Computed variants of a nanobody against a CdiA C-terminal domain

The target is the tRNA nuclease CdiA C-terminal domain-containing protein from Pseudoleptotrichia goodfellowii, and the binder is a nanobody of 124 residues.

Target sequence: MYEGKSDIEVKPQGSYKGQQAADYGEKGSVRPDISVKKDGELVETYEVKNYNKENYNSMASKIGEQAIKRAEELPKTATQKIVIDTRGQKITKEIKESVIKKIIEKSNGKIKKENIIFME

Starting nanobody sequence: QVQLVESGGSLVQPGGSLRLSCAASGRSFSNFIMGWFRQAPGKEREFVAAIVWIVGITNYADSAKGRFTLSRDNTKNTVYLQMNSLKPDDTAVYYCAAAPITAGRLTEETAAYWGQGTQVTVSS

Here is the predicted structure of the unmutated complex.
């Protein structure tokens, strides 16, 4: 018998509409980069962005736009998280703080500071 | 050529600690779920812990929760299993494994790559 197994499952490119799962490509659906389910419930989504730091303003605007659209279609149990892949670039504390502030602003608060993760 | 190479297995006393390493090479594992299985003598190989590399979320078997911590180092392309409060029941060969993220979970059936194993022995 299976005991001690975690009920966490990840799904790349999961599609959602009307706060439930949807078919890939369904009109009006949203498709987070990575979905995390626990006990069958969507609990987190992740967007992974790998932009040159010179384009972080554009990146933040895109993240904000996506977060607002996704808040309409994702189950309300899901937290939207952002991973900013900075590997191969030198990112100062000032740049991190600036992009965090812009993401929060552009998402109308749908993305909180604690949900923005830098991969260094 | 893709390789997963475990190291750090040793003899340790009950209550001790040990850190296992799995060095990955030959490709990027950013889109993989990586982790550890173990096999005690006469038993089936069992899941211990997994990490989704790109986002860093971890998942543990009940026997590992609270005692073991899985992490990864992007610059060294390596995952680590920190094992604390070791018990004789933790004695096993520990295997590193990796599955594509599209598999959803790291299982024996989904793993595309396996290491050779490293022996952990917990005994007085």
């Amino acid at each position: 018998m299976y005991e001690g197994k975690s009920d966490i499952e990840v799904k790349p490119q999961g599609s959602y509409k009307g706060q439930q799962a949807a078919d890939y490509g369904e009109k009006g659906s949203v498709r987070p980069d990575i979905s995390v389910k626990k006990d069958g419930e969507l609990v987190e989504t992740y967007e992974v962005k790998n932009y040159n730091k010179e384009n972080y303003n554009s990146m933040a605007s895109k993240i904000g736009e996506q977060a607002i659209k996704r808040a309409e279609e994702l189950p309300k149990t899901a937290t939207q998280k952002i991973v900013i892949d900075t590997r191969g670039q030198k990112i100062t504390k000032e740049i991190k703080e600036s992009v965090i502030k812009k993401i929060i602003e552009k998402s109308n608060g749908k993305i909180k500071k604690e949900n923005i993760i830098f991969m260094e | 050529q893709v390789q997963l190479v475990e190291s750090g297995g040793s003899l340790v006393q009950p209550g001790g600690s040990l850190r296992l390493s799995c060095a990955a090479s030959g490709r990027s594992f950013s889109n993989f779920i990586m982790g550890w299985f173990r096999q005690a003598p006469g038993k089936e190989r069992e899941f211990v812990a997994a990490i989704v590399w790109i986002v860093g979320i971890t998942n543990y078997a009940d026997s590992a929760k609270g005692r073991f911590t899985l992490s990864r180092d992007n610059t060294k392309n390596t995952v680590y299993l920190q094992m604390n409060s070791l018990k004789p029941d933790d004695t096993a060969v520990y295997y590193c494994a990796a599955a594509p993220i599209t598999a959803g979970r790291l299982t024996e059936e989904t793993a595309a790559y396996w290491g050779q194993g490293t022996q952990v022995t917990v005994s007085s």

Residues are numbered sequentially along each chain, not by an antibody scheme. Every structure and outcome described here is a structure prediction model's opinion of the interface; nothing was measured at the bench.

The site on the target combines strand residues with nearby loops. The strands supply a largely nonpolar surface: Ile8, Val10, Pro12, Ile34, Val36, Tyr46, Val48, Val83, Ile117 and Met119, with the charged Glu9, Lys38 and Glu44 among them. The loops contribute Met1 to Asp7, Arg87 and Glu120. In the starting model, the nanobody's CDR1 placed Ile33 against target Val10 and hydrogen-bonded Ser30 to target Arg87. Its CDR2 set Ile54, Val55 and Ile57 on the nonpolar strands, while Asn59 hydrogen-bonded to target Ser6. In CDR3, Ile101 sat against target Val10, Pro12 and Ile34, Gly104 made a backbone-to-backbone hydrogen bond with target Val10, and Arg105 engaged target Ser6, Asp7 and Glu9. This design was the first reference, and each variant below was compared with the best design at that point.

The first variant was E108P, a swap late in the binder's CDR3. It was predicted to bind about as well as the reference, which stayed in place. Glu108 had no steady contact with the target, whereas Pro108 rested against target Tyr2. Binder Thr107 also met Tyr2, and binder Phe47 met target Lys5. These extra contacts did not shift the prediction, and the model does not show why.

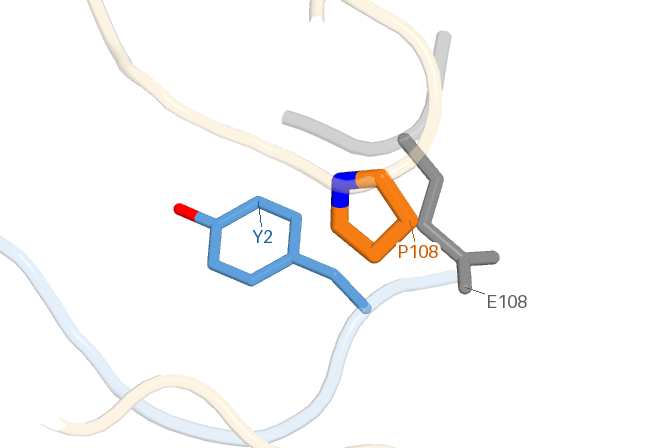
Close-up of E108P, with the old side chain in gray, the new one in orange and target residue Tyr2 in blue. The close-ups each come from a single predicted structure, whose polar contacts are dashed; the description keeps to bonds found in a majority of the models.

Next came S30P/V55L, pairing a CDR1 swap with one in CDR2. This was a poorer predicted binder, and the reference was kept. Ser30 had hydrogen-bonded to target Arg87, and Val55 had sat against target Tyr46. Neither new side chain was placed confidently, so their contacts cannot be read. Proline's side chain cannot hydrogen-bond, which may have cost the Arg87 contact, but the pair does not show which swap mattered.

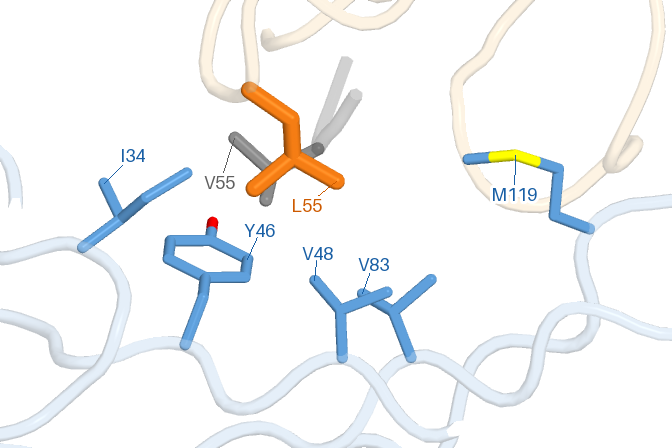
Close-up of V55L, with target residues Ile34, Tyr46, Val48, Val83 and Met119.

N59L/I101L put leucine at one position in the binder's CDR2 and another in CDR3. The modelled interaction got weaker, so the reference did not change. Asn59 had hydrogen-bonded to target Ser6 and touched Ile8; Ile101 had covered target Val10, Pro12 and Ile34. The model was unsure of both leucines. Leucine cannot replace asparagine's hydrogen bond, a likely part of the loss, though this variant alone cannot separate the two swaps.

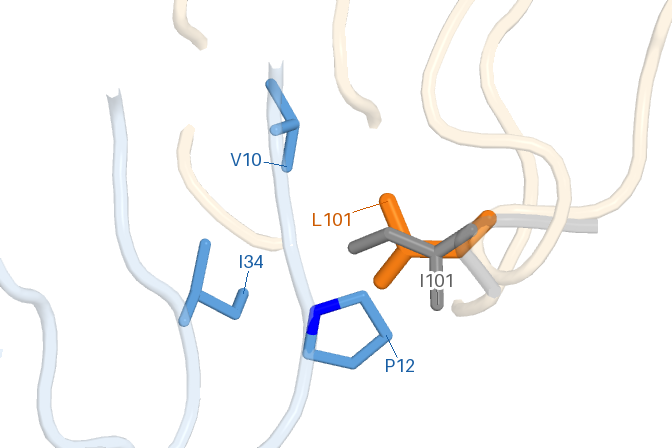
Close-up of I101L, with target residues Val10, Pro12 and Ile34.

The variant I101L/T102S changed two neighbors in the binder's CDR3. Its predicted binding was level with the reference, which was retained. Leu101 still met target Val10 and Ile34, though no longer Pro12, while residue 102 grazed Pro12 as either threonine or serine. Leucine and isoleucine are similar in size and both nonpolar, which probably explains why so little changed. Leucine at 101 was therefore tolerable, at least in this pairing.

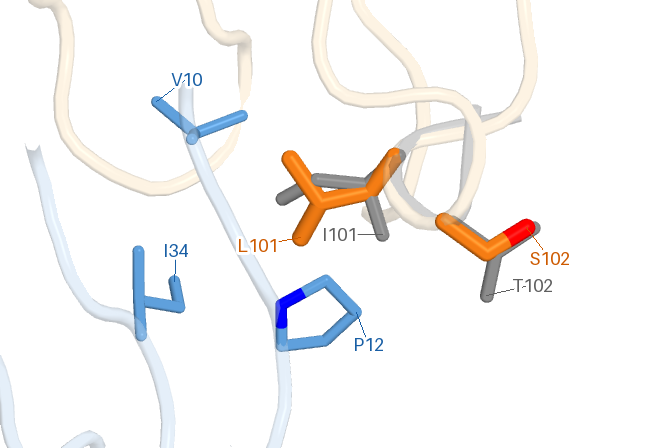
Close-up of I101L/T102S, with target residues Val10, Pro12 and Ile34.

T102K then tested a long, positively charged side chain at that same CDR3 position. The prediction was essentially unchanged, and the reference stood. Like Thr102 before it, Lys102 made only slight contact with target Pro12. A position that touches the target so lightly probably has little say in binding, whichever side chain it carries.

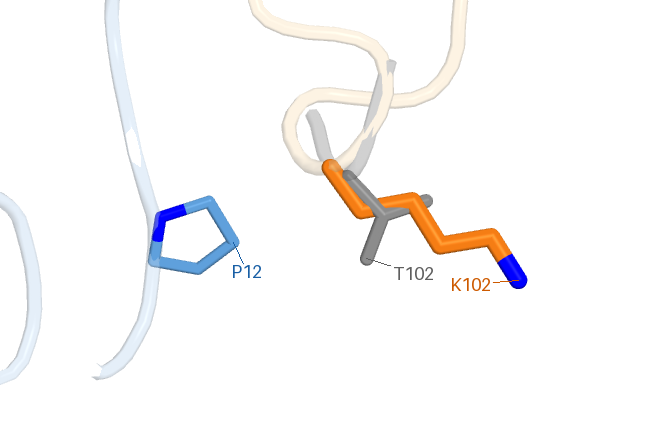
Close-up of T102K, with target residue Pro12.

F32L/V55T altered one residue in the binder's CDR1 and one in CDR2. It was predicted to impair binding severely, and it was not carried forward. Phe32 had no steady contact with the target, while Val55 sat against target Tyr46. Neither replacement had a dependable position in the model. Threonine is more polar than valine and so may suit this nonpolar surface less well, but the loss of Phe32 could also have contributed.

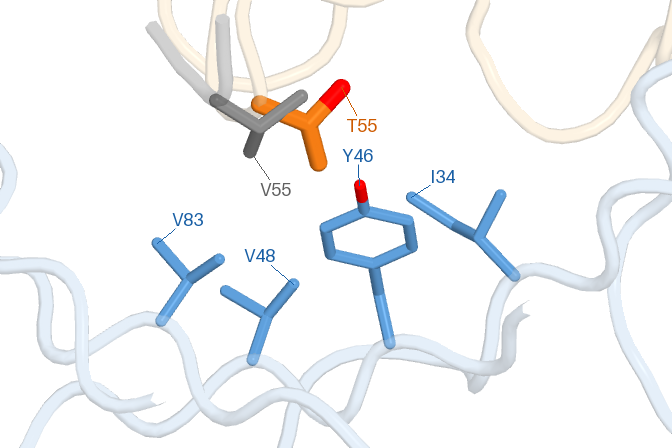
Close-up of V55T, with target residues Ile34, Tyr46, Val48 and Val83.

In S30D, the binder's CDR1 serine became aspartate. This was a better predicted binder and became the new reference. Ser30 had offered target Arg87 a hydrogen bond; Asp30 formed a salt bridge with it instead. The likely reason is charge, since a negative side chain now faced a positive one.

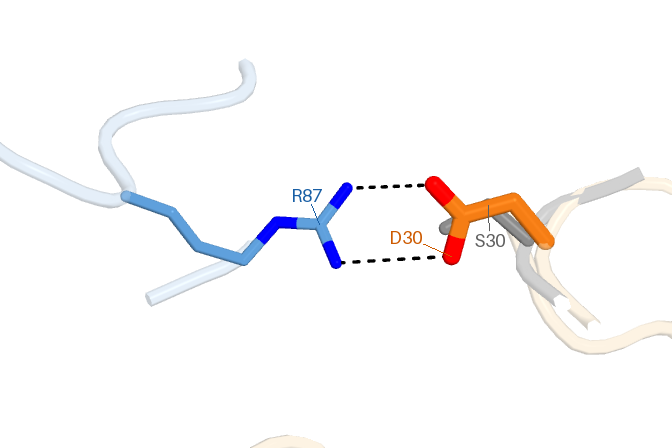
Close-up of S30D, with target residue Arg87.

N59Y, in the binder's CDR2, was built on that new reference. It came out about even, so the reference remained as it was. Asn59 had hydrogen-bonded to target Ser6 and touched Ile8. Tyr59 touched both residues but without the hydrogen bond. The larger aromatic surface may have made up for the lost polar contact.

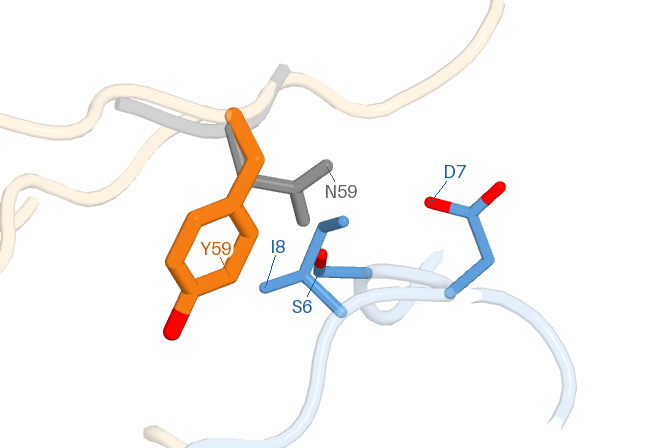
Close-up of N59Y, with target residues Ser6, Asp7 and Ile8.

D30A returned to CDR1 and trimmed the aspartate to alanine. It was expected to be a far weaker binder, and the reference was unchanged. Asp30 had held a salt bridge with target Arg87. Alanine has neither a charge nor a polar group to replace it, and the model did not settle on a confident position for it. Losing the charge pair is the probable cause.

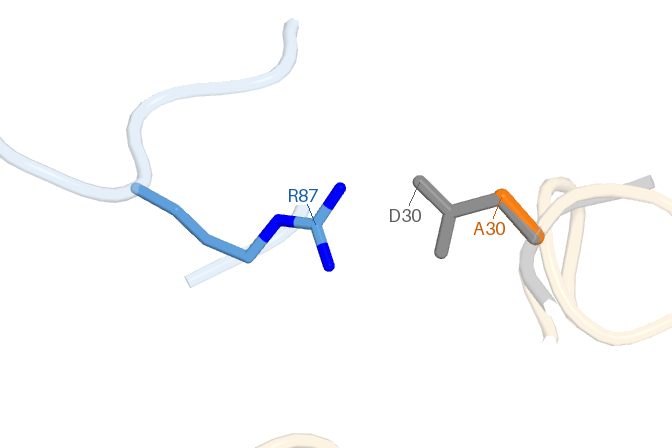
Close-up of D30A, with target residue Arg87.

D30N kept nearly the same side-chain size at position 30 but removed the charge. The predicted effect was negative, though less so than with alanine, and the aspartate stayed. Asn30 still hydrogen-bonded to target Arg87, where Asp30 had made a salt bridge. This suggests that the negative charge itself contributes, beyond the ability to hydrogen-bond.

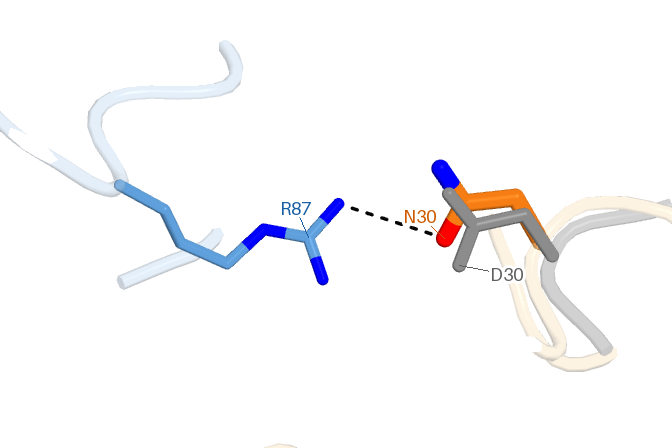
Close-up of D30N, with target residue Arg87.

G104S/R105L changed adjacent residues in the binder's CDR3. The result was a poorer predicted binder, leaving the reference in place. Gly104 had paired backbone to backbone with target Val10; Ser104 instead used its side chain to hydrogen-bond to the Val10 backbone. The Arg105 side chain had hydrogen-bonded to the backbone of target Ser6 and Ile8 and lain against Glu9, whereas Leu105 only touched Ser6. Leucine's lack of polar groups may account for much of the loss, but the swaps were not tested apart.

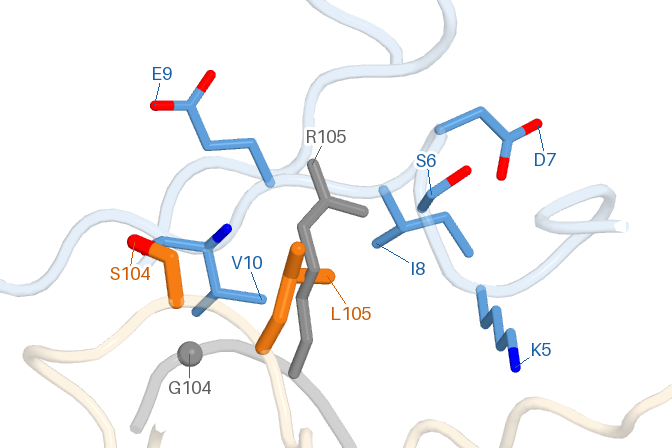
Close-up of G104S/R105L, with target residues Lys5, Ser6, Asp7, Ile8, Glu9 and Val10.

I33Y placed a larger, aromatic side chain in the binder's CDR1. It was predicted to impair binding, so Ile33 was kept. Ile33 had rested on target Val10. Tyr33 did the same and added a hydrogen bond to the Val10 backbone, but binder Ile101 lost its own contact with Val10. The bulkier tyrosine may have displaced Ile101, making the gain at one position a loss at another.

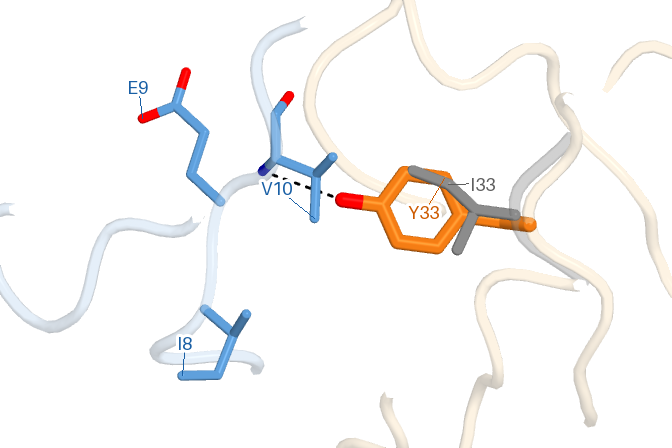
Close-up of I33Y, with target residues Ile8, Glu9 and Val10.

D30W/T102V combined a CDR1 swap with one in CDR3. The modelled interaction became much weaker, and neither swap was adopted. Asp30 had made its salt bridge with target Arg87, and Thr102 had only skimmed Pro12. Neither new side chain could be located with confidence. Tryptophan carries no negative charge for Arg87, which fits the losses seen with alanine and asparagine, although valine at 102 was not tested alone.

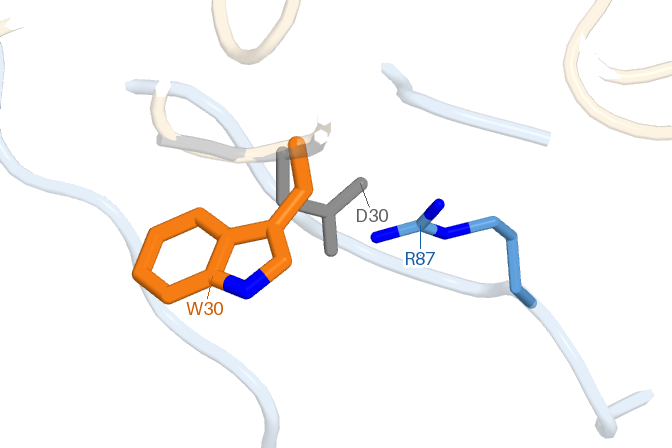
Close-up of D30W, the variant laid onto the earlier design's pose, with target residue Arg87.

I101M/R105N changed two CDR3 residues of the binder. It was a poorer predicted binder, and the reference held. Ile101 had covered target Val10 and Ile34, while the Arg105 side chain had hydrogen-bonded to the backbone of Ser6 and Ile8 and met Glu9. The model gave no reliable placement for either replacement. Asparagine is shorter than arginine and uncharged, so it may not have kept those contacts; the share due to methionine is unknown.

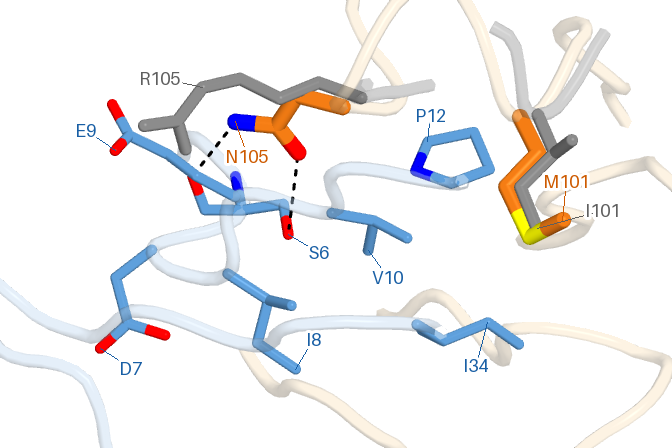
Close-up of I101M/R105N, with target residues Ser6, Asp7, Ile8, Glu9, Val10, Pro12 and Ile34.

V55D/R105K joined a CDR2 swap to one in CDR3. Predicted binding fell sharply, and the reference was retained. Val55 had been in contact with target Tyr46 and Val83, and Arg105 had kept its hydrogen bonds to the Ser6 and Ile8 backbone. Neither Asp55 nor Lys105 was modelled with confidence. A charged aspartate is a poor match for a nonpolar surface, a plausible reason for the drop, though lysine may have added to it.

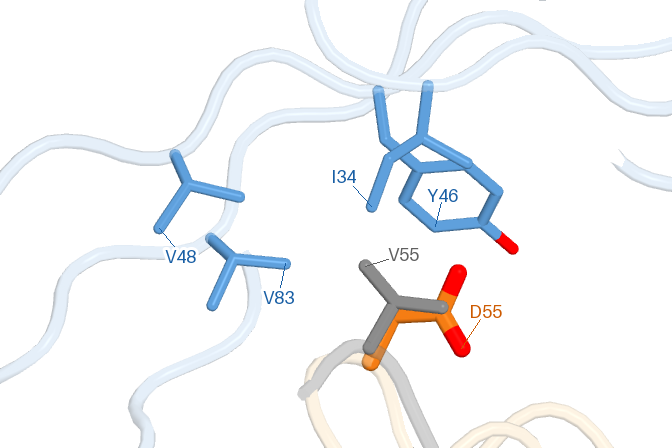
Close-up of V55D, the variant laid onto the earlier design's pose, with target residues Ile34, Tyr46, Val48 and Val83.

S28I/I57Y made one swap in the binder's CDR1 and one in CDR2. The modelled interaction got stronger, and both swaps entered the new reference. Residue 28 had no steady target contact before or after. Ile57 had touched target Val36, while Tyr57 reached Ile8, Val36, Glu44 and Tyr46. The larger aromatic side chain covers more of the target, so it is the likelier source of the gain, but neither swap was tested alone.

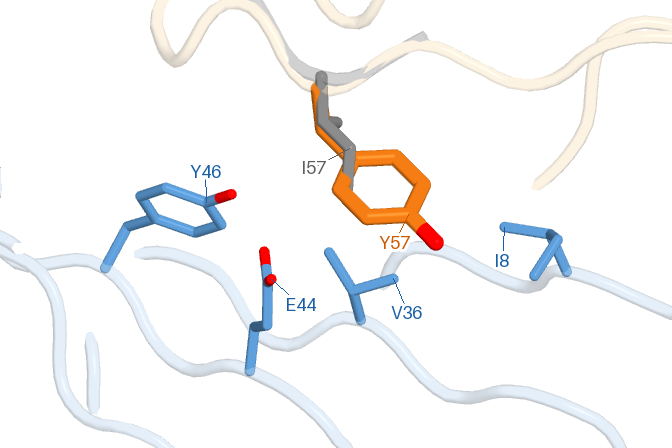
Close-up of I57Y, with target residues Ile8, Val36, Glu44 and Tyr46.

V55D/T102S was made on this improved background. It was expected to be a far weaker binder, and the reference did not move. Val55 now touched target Ile34, Tyr46 and Val83, while Thr102 still only brushed Pro12. Both new side chains were left uncertain by the model. Serine at 102 had been harmless alongside I101L, so suspicion falls on the charged aspartate against nonpolar neighbors.

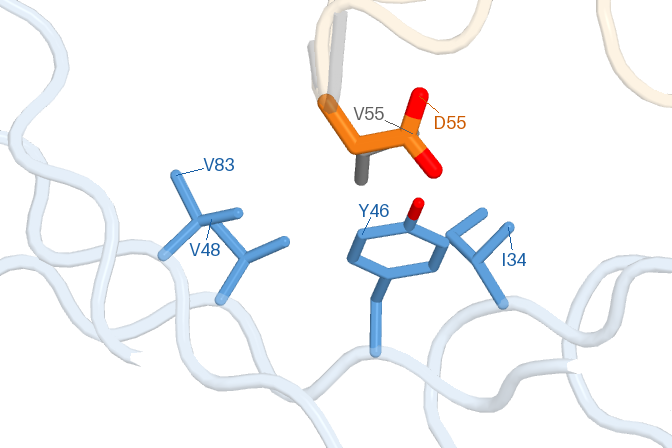
Close-up of V55D, the variant laid onto the earlier design's pose, with target residues Ile34, Tyr46, Val48 and Val83.

N59Y/E108P brought together two swaps, in CDR2 and CDR3, that had each been tried alone on earlier references. Together they were predicted to improve binding, and the pair was carried forward. Asn59 had touched only target Ile8; Tyr59 met both Ser6 and Ile8. Pro108, unlike Glu108, lay against target Tyr2, as did binder Thr107. More contact with the target may explain the gain, but whether it needed both swaps or just the newer background is unresolved.

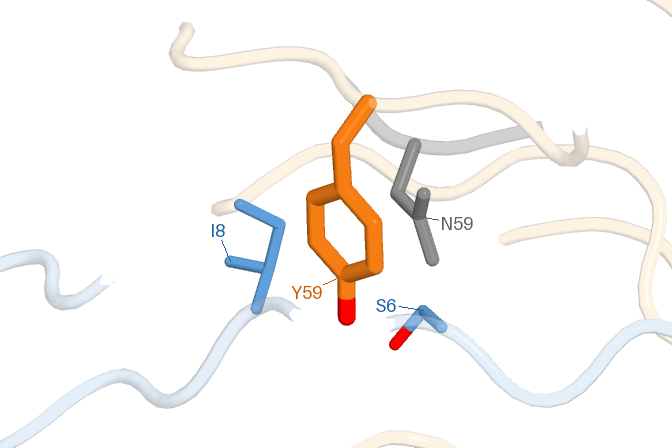
Close-up of N59Y, with target residues Ser6 and Ile8.

That variant was the overall best design. It carries S28I, S30D, I57Y, N59Y and E108P, and is a far better predicted binder than the starting nanobody, with moderate confidence in its modelled interface.

Final nanobody sequence: QVQLVESGGSLVQPGGSLRLSCAASGRIFDNFIMGWFRQAPGKEREFVAAIVWIVGYTYYADSAKGRFTLSRDNTKNTVYLQMNSLKPDDTAVYYCAAAPITAGRLTPETAAYWGQGTQVTVSS

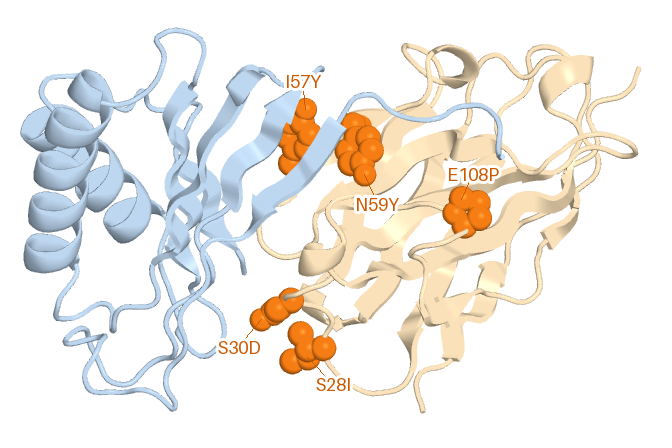
The whole final complex, with the target in pale blue, the binder in pale orange and the side chains that differ from the start as orange spheres.

What the predictions favor at this site is, first, a negative charge facing target Arg87. Binder position 30 gives the clearest lesson: aspartate surpassed serine, while asparagine and alanine each did worse than aspartate when tested alone. A hydrogen bond there helps less than a salt bridge.

The nonpolar strands call for nonpolar side chains. Binder Val55, set against target Ile34, Tyr46 and Val83, is best left alone: every variant that changed it lost ground, most heavily with threonine or aspartate, though always alongside another swap. Ile33 and Ile101 share target Val10, and a bulkier residue at 33 appears to upset that arrangement. Leucine is tolerated at 101 in at least one pairing. At 57, tyrosine seems to suit the surface formed by Val36, Glu44 and Tyr46, with the caution that it arrived together with S28I.

Around target Ser6 and Ile8, the predictions support tyrosine at 59, neutral alone and part of a gain with E108P; leucine there appeared only in a losing pair. Arg105 should probably stay, since its side chain hydrogen-bonds to the backbone of both target residues, and leucine, asparagine and lysine all featured in losing pairs. Gly104, which pairs with the Val10 backbone, also looks worth keeping, on thinner evidence. Position 102 barely matters for serine or lysine, so it offers little to gain. Proline at 108 is acceptable and adds contact with target Tyr2.

The things to avoid are losing the charge at 30, putting polar or charged groups at 55, and crowding Val10. Two places in the final model also bring like charges close together, binder Glu46 near target Glu3 and binder Lys65 near target Lys38. Neither was varied, so whether changing them would help remains an open question.